Biochemist: The target is a ribbon-helix-helix antitoxin from Leptospira, possibly just one domain of it: MNSNLKEIDAVTEQLKSVQLALDYFKEKQLKRESVSEAAVEFVEKASLVLDRAERSEITLSEDQRRKIKNNLLKIRASLVKNQE

The starting binder is this nanobody: QVQLQESGGGLVQPGGSLRLSCAASGFSFRHFVMNWVRQAPGEGREWVSSIDDDGDSTYYADSVKGRFTIARDNVKNTLYLLMDSLKSDDTAVYYCARGVIIGSRDVGDFHSWGQGTQVTVSS

A model of the two together, with the target as the first chain:
């Protein structure tokens, strides 16, 4: 495969991995199971993709970037416990 | 690969000080809550301290409040624990651990752990 095809395949696999992690998190929420492992996986995969796009190592469409950022913010906001 | 490596442990007399470091690689460190957990011989793991992703909020177990300070450097991808006024009860292996839940004291919420650094407080 030439380098452009390998790059497109790698971005596609990273985006699939982010979506799978999001789906896994939502499944845990729906089943009212512990979300901590799924949340770590989602934040890890989503933040890596956004960091790589910010460094111009991959190219995301504006819609792709917005969707990942919005999901990351929503999930991060849901992950707070009271320390009182 | 996610890697967490603790360092800075050692033998110290009661009342002494140590600074622990945890070097992180393989993930976007600035997006995670980081934690210190310790385990004394024959005991379970005890949460010690946590710091949120941007460093604005810090949390401490009652047994270490006022003596320990957690800090992070998101440029160097490093977590720190400054330990002062050490006591024999502080003898343990100290682990850094990665989480995402702000304010969690539950070690079951932490995923990805270092191999630990030994702290021994003895006269």

How does it sit?

Structural biologist: Every structure and binding outcome here is computed, not measured. Numbering runs sequentially along each chain, not by an antibody scheme.

The binder covers a largely helical site. In CDR1, Ser28 hydrogen-bonds to target Asp51, Arg30 pairs with target Asp51 and Glu54, and Phe32 lies against the same helix. CDR2 meets target Arg76. In CDR3, Val100 rests on target Ala39, Val40, Val43 and Leu79, while Ile102 makes backbone-to-backbone hydrogen bonds with target loop residues Leu79 and Lys81. This is our initial baseline.

Biochemist: The first trial puts serine in place of binder Phe32 and leucine in place of Ile102. Is that an improvement?

Structural biologist: No, a large predicted regression. No reliable binding arrangement emerges. Serine probably cannot replace the ring's packing against target Val40, Val43 and Glu44, though either mutation could be responsible.

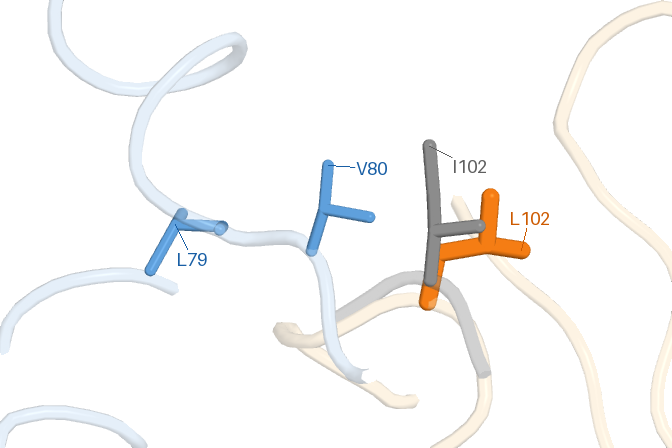
Leucine (orange) in place of Ile102 (gray), overlaid on the baseline pose beside target Leu79 and Val80 (blue). Each close-up shows one of several predicted models, with close polar atoms joined by dashes; some don't hold up in repeat predictions, and the text doesn't count them.

Biochemist: Would glutamine in place of Asp53 and methionine in place of His111 give me a better binder?

Structural biologist: Yes, a better one is predicted, and this becomes the baseline. Gln53 lies against target Arg76 instead of forming a salt bridge. Met111 gives up histidine's hydrogen bonds but still touches target Ser36, Glu37 and Val40, and binder Asp109 gains a hydrogen bond to that serine. Flexible, nonpolar methionine may suit the surface around the valine.

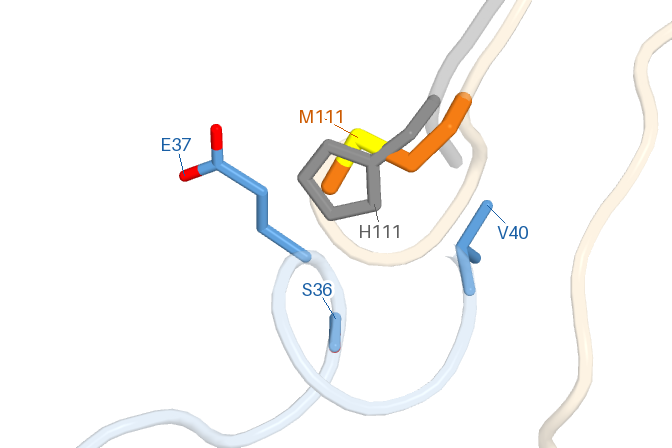
Methionine in place of His111, with target Ser36, Glu37 and Val40.

Biochemist: Are leucine in place of Val100 and proline in place of Ile101 predicted to strengthen or weaken binding?

Structural biologist: To weaken it greatly. The binder cannot be placed with confidence. Leucine may crowd valine's hydrophobic patch. Proline replaces a side chain resting on target Leu79 and Lys81, and could distort the neighbouring backbone pairing.

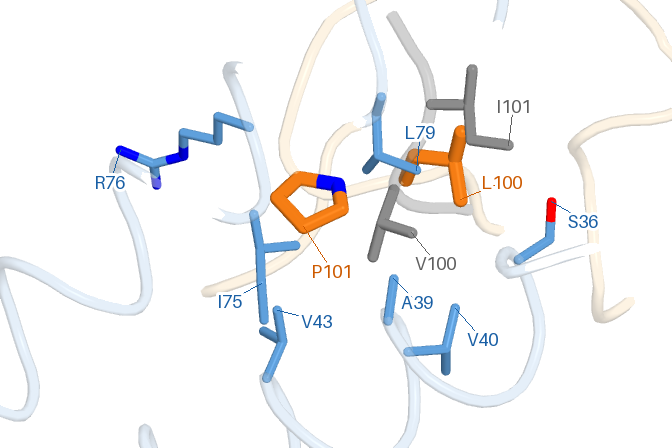
Leucine and proline in place of Val100 and Ile101, with target Ala39, Val40, Val43 and Leu79.

Biochemist: Is asparagine in place of Asp52, with methionine in place of Ile102, bad news for binding?

Structural biologist: No, the prediction is good news, and both join the baseline. Asn52 grazes target Arg76, where aspartate had no steady contact. Met102 keeps the backbone bonds and the packing against target Val80. Binder Gln53 gains a hydrogen bond to target Arg76, which also pairs with binder Asp54 in this design, and Ile101 regains contact with target Ser36. The benefit may therefore be indirect.

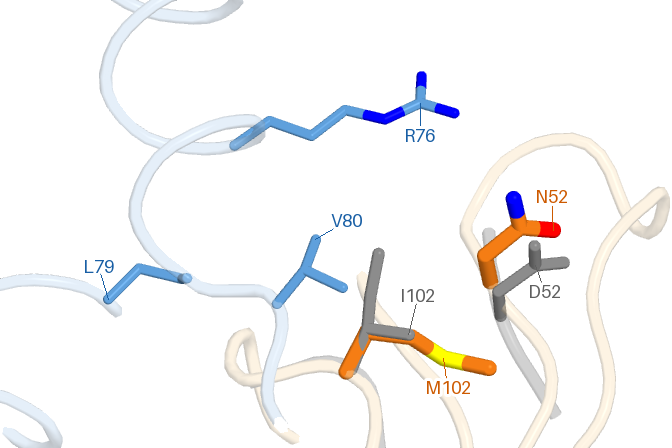
Methionine and asparagine in place of Ile102 and Asp52, with target Arg76, Leu79 and Val80.

Biochemist: Does threonine in place of Ser28, with isoleucine in place of Met102, improve binding?

Structural biologist: No, predicted binding falls sharply. Thr28 touches target Ser47 and Asp51 but lacks serine's hydrogen bond. Ile102 keeps methionine's contacts, yet binder Gln53 and Asp54 lose their polar bonds to target Arg76. These losses together may explain the drop.

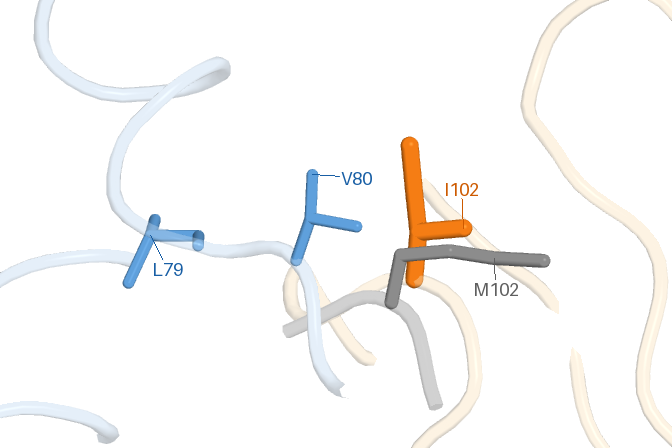
Isoleucine in place of Met102, with target Leu79 and Val80.

Biochemist: Would ordering glycine in place of Ser28 and arginine in place of Gly103 get me a better binder?

Structural biologist: No, a worse one is expected. Gly28 loses the hydrogen bond to target Asp51, although binder His31 picks one up. Gly103 brushed target Lys81, while arginine finds no lasting partner. Binder Gln53 and Asp54 also let go of target Arg76, plausibly adding to the cost.

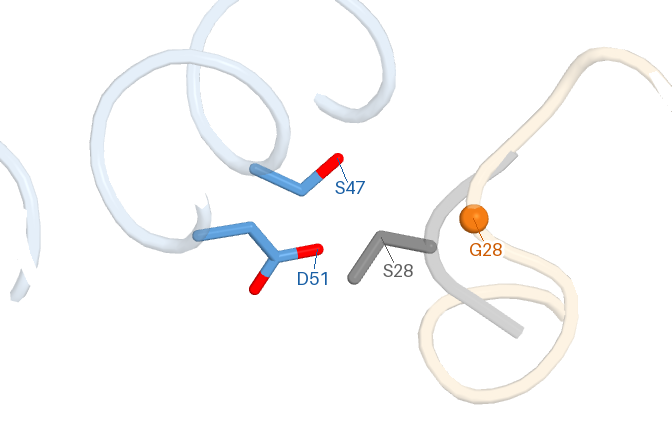
Glycine in place of Ser28, with target Ser47 and Asp51.

Biochemist: Do arginine in place of Ile101 and glycine in place of Met111 strengthen or weaken binding?

Structural biologist: They are predicted to weaken it. Arg101 hydrogen-bonds to target Ser36 and keeps touching Leu79, but trades target Lys81 for Gln83. Glycine has no side chain to cover target Ser36, Glu37 and Val40, and that lost packing may outweigh the new bond.

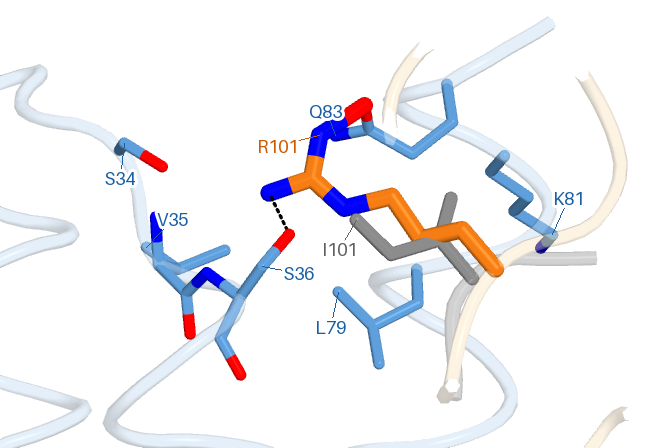
Arginine in place of Ile101, with target Ser36, Leu79, Lys81 and Gln83.

Biochemist: Is aspartate in place of Gln53, with serine in place of Arg105, bad news?

Structural biologist: Yes, very bad news for predicted binding. Asp53 forms a salt bridge with target Arg76, but binder Asp54 loses its own, so the adjacent acids may compete. Neither residue at binder position 105 steadily touches the target, so contacts cannot explain its part.

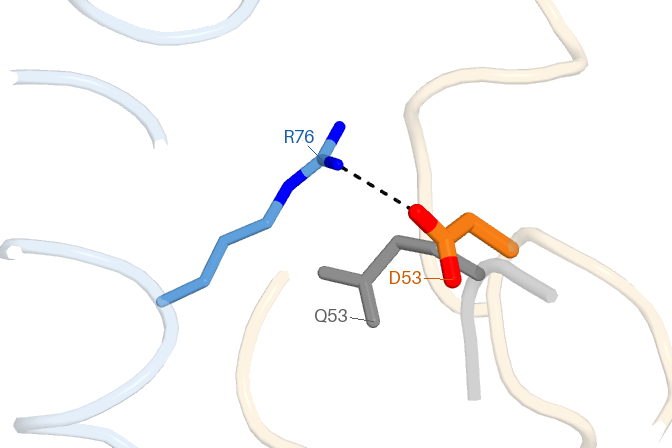
Aspartate in place of Gln53, with target Arg76.

Biochemist: Is the trial with serine in place of Phe32 and tyrosine in place of Asp54 an improvement?

Structural biologist: No, a large computed regression, with no dependable pose. It removes both the ring lying on target Val43 and Glu44 and the charge pairing with target Arg76. Either loss could matter.

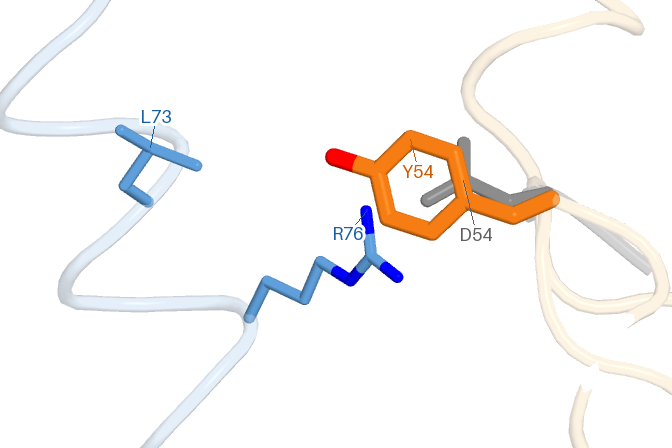
Tyrosine in place of Asp54, overlaid on the baseline pose beside target Leu73 and Arg76.

Biochemist: Would glutamine in place of Asp54 and tryptophan in place of Ser104 make a better binder?

Structural biologist: No, a far worse one is predicted, and its placement is uncertain. Neutral glutamine cannot keep the salt bridge to target Arg76. Tryptophan may also be too bulky where serine only skims target Lys81.

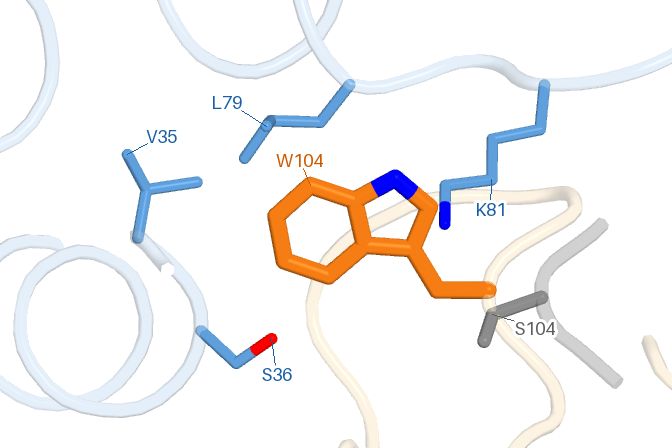
Tryptophan in place of Ser104, overlaid on the baseline pose beside target Val35, Ser36, Leu79 and Lys81.

Biochemist: Which way does binding move with arginine in place of Ile101 and isoleucine in place of Met102?

Structural biologist: It is predicted to weaken greatly. Arg101 keeps target Leu79 but loses Ser36 and Lys81, perhaps repelled by the lysine. Ile102 loses the backbone bonds and only grazes the target loop, while binder Gln53 and Asp54 release target Arg76. Isoleucine supports that backbone pairing in other designs, so the combination may be at fault.

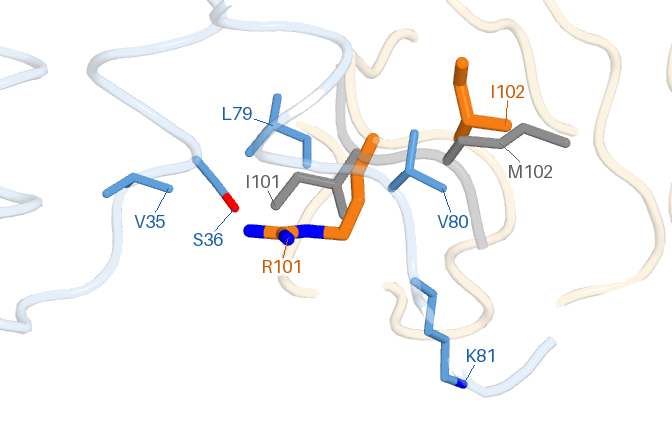
Arginine and isoleucine in place of Ile101 and Met102, with target Ser36, Leu79, Val80 and Lys81.

Biochemist: Is arginine in place of Val100, with tryptophan in place of Met102, bad news?

Structural biologist: Yes, modelled binding is far worse, and no convincing complex appears. Arginine would bring charge into valine's hydrophobic patch, and tryptophan might crowd the backbone pairing around target Val80.

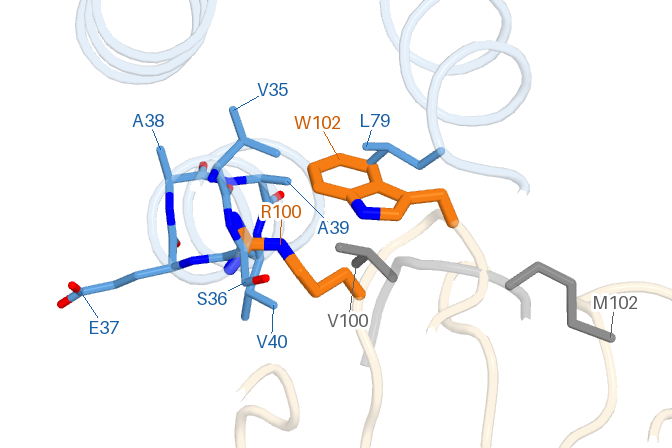
Arginine and tryptophan in place of Val100 and Met102, overlaid on the baseline pose beside target Ser36, Ala39, Val40 and Leu79.

Biochemist: Do tyrosine in place of Ile101 and serine in place of Arg105 improve binding?

Structural biologist: No, this trial is a predicted regression. Tyrosine touches the same target residues as isoleucine, and position 105 still has no steady partner. However, binder Met102 loses its backbone bond to target Leu79 and its contact with Val80, and binder Val100 leaves target Val43. The larger ring may displace its neighbours.

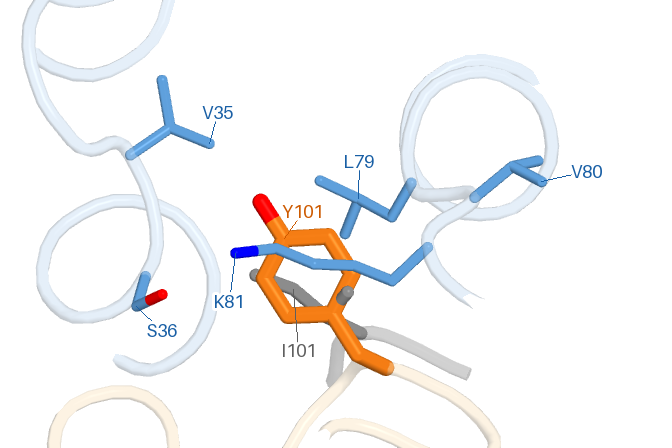
Tyrosine in place of Ile101, with target Ser36, Leu79, Val80 and Lys81.

Biochemist: Would I get a better binder with tyrosine in place of Phe32 and leucine in place of Val100?

Structural biologist: No, a much worse one, by prediction. Tyr32 stays on target Val43 and hydrogen-bonds to Glu44, and Leu100 retains valine's partners. But binder Ile101 and Asp109 lose target Ser36. Added bulk may shift CDR3, though the contacts hardly explain so large a drop.

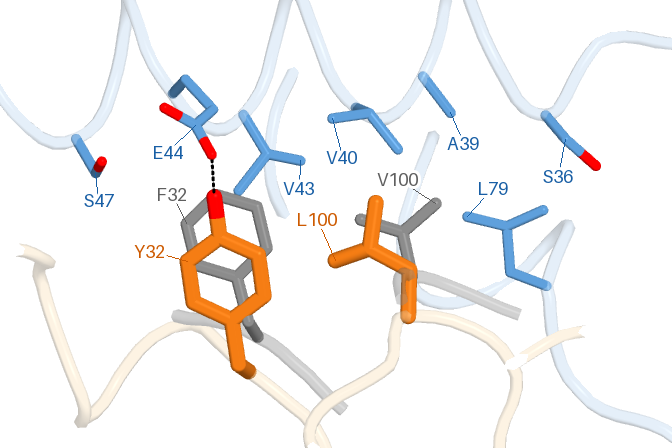
Leucine and tyrosine in place of Val100 and Phe32, with target Ala39, Val40, Val43, Glu44 and Leu79.

Biochemist: Should asparagine in place of Arg30 and leucine in place of Phe32 strengthen or weaken binding?

Structural biologist: They are predicted to weaken it severely, leaving no trustworthy pose. Asparagine cannot form arginine's salt bridges with target Asp51 and Glu54, and leucine may cover target Val43 and Glu44 less well than a flat ring.

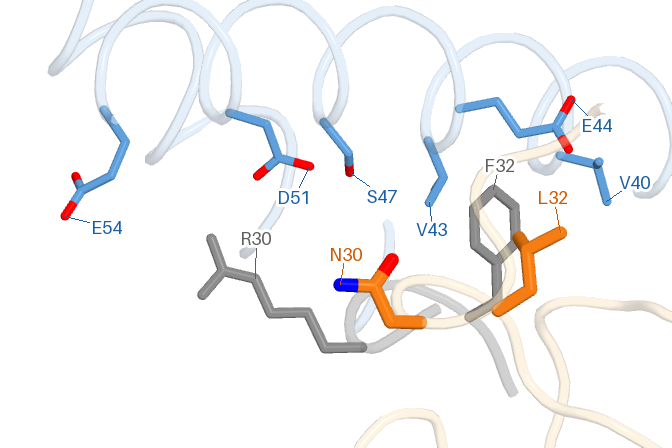
Leucine and asparagine in place of Phe32 and Arg30, with target Val43, Glu44, Asp51 and Glu54.

Biochemist: Is glutamine in place of Ser28, with phenylalanine in place of Tyr59, bad news?

Structural biologist: Yes, predicted binding is worse. Gln28 touches target Ser47, Leu48 and Asp51 but lacks serine's hydrogen bond. Phe59 rests on target Gln83 as tyrosine does, so the missing bond is a plausible cause.

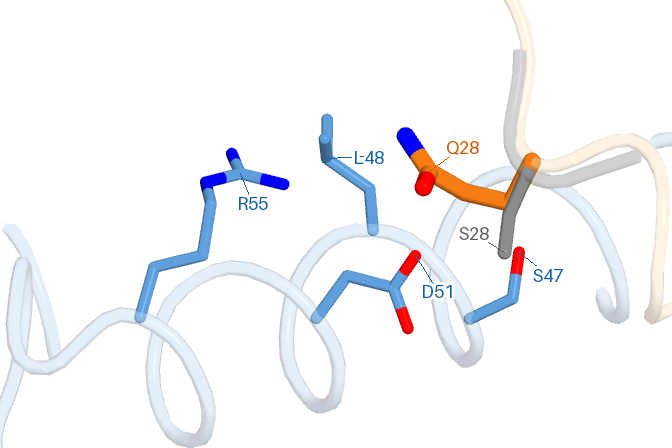
Glutamine in place of Ser28, with target Ser47, Leu48, Asp51 and Arg55.

Biochemist: Which design comes out best overall?

Structural biologist: The baseline from the fourth trial, which is predicted to bind better than the start and has a confidently modelled interface. It carries Asn52, Gln53, Met102 and Met111: QVQLQESGGGLVQPGGSLRLSCAASGFSFRHFVMNWVRQAPGEGREWVSSINQDGDSTYYADSVKGRFTIARDNVKNTLYLLMDSLKSDDTAVYYCARGVIMGSRDVGDFMSWGQGTQVTVSS

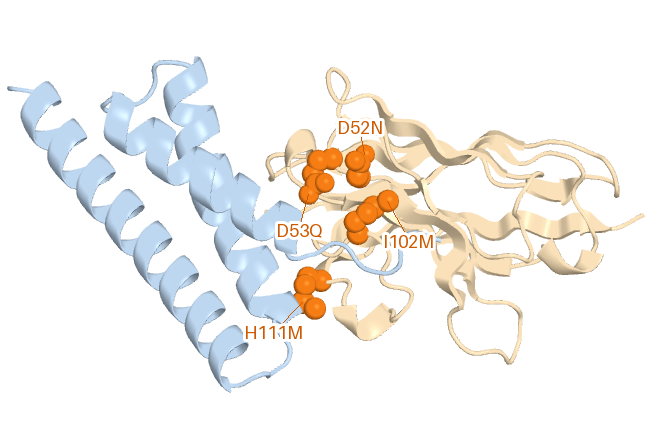
The final complex, with the target pale blue, the binder pale orange and side chains that differ from the start as orange spheres.

Biochemist: So what does this target want from a binder?

Structural biologist: The mutations all come in pairs, so individual preferences are inferred. In CDR1, the predictions favor a small hydrogen-bonding Ser28 and a positive Arg30 facing the target's acidic Asp51 and Glu54, with binder Phe32 against the helix. In CDR2, they favor neutral amides at 52 and 53 beside an acidic Asp54, gathered around target Arg76.

In CDR3, they favor compact, nonpolar Val100 and Ile101, with flexible methionines at 102 and 111 and intact backbone pairing to target Leu79 and Lys81. Binder Arg98 and Asp109 form salt bridges with target Glu44 and Lys81 respectively, though neither is varied.

They argue against replacing binder Ser28 or Phe32, removing the charge at 30 or 54, or adding bulk or charge at 100 and 101.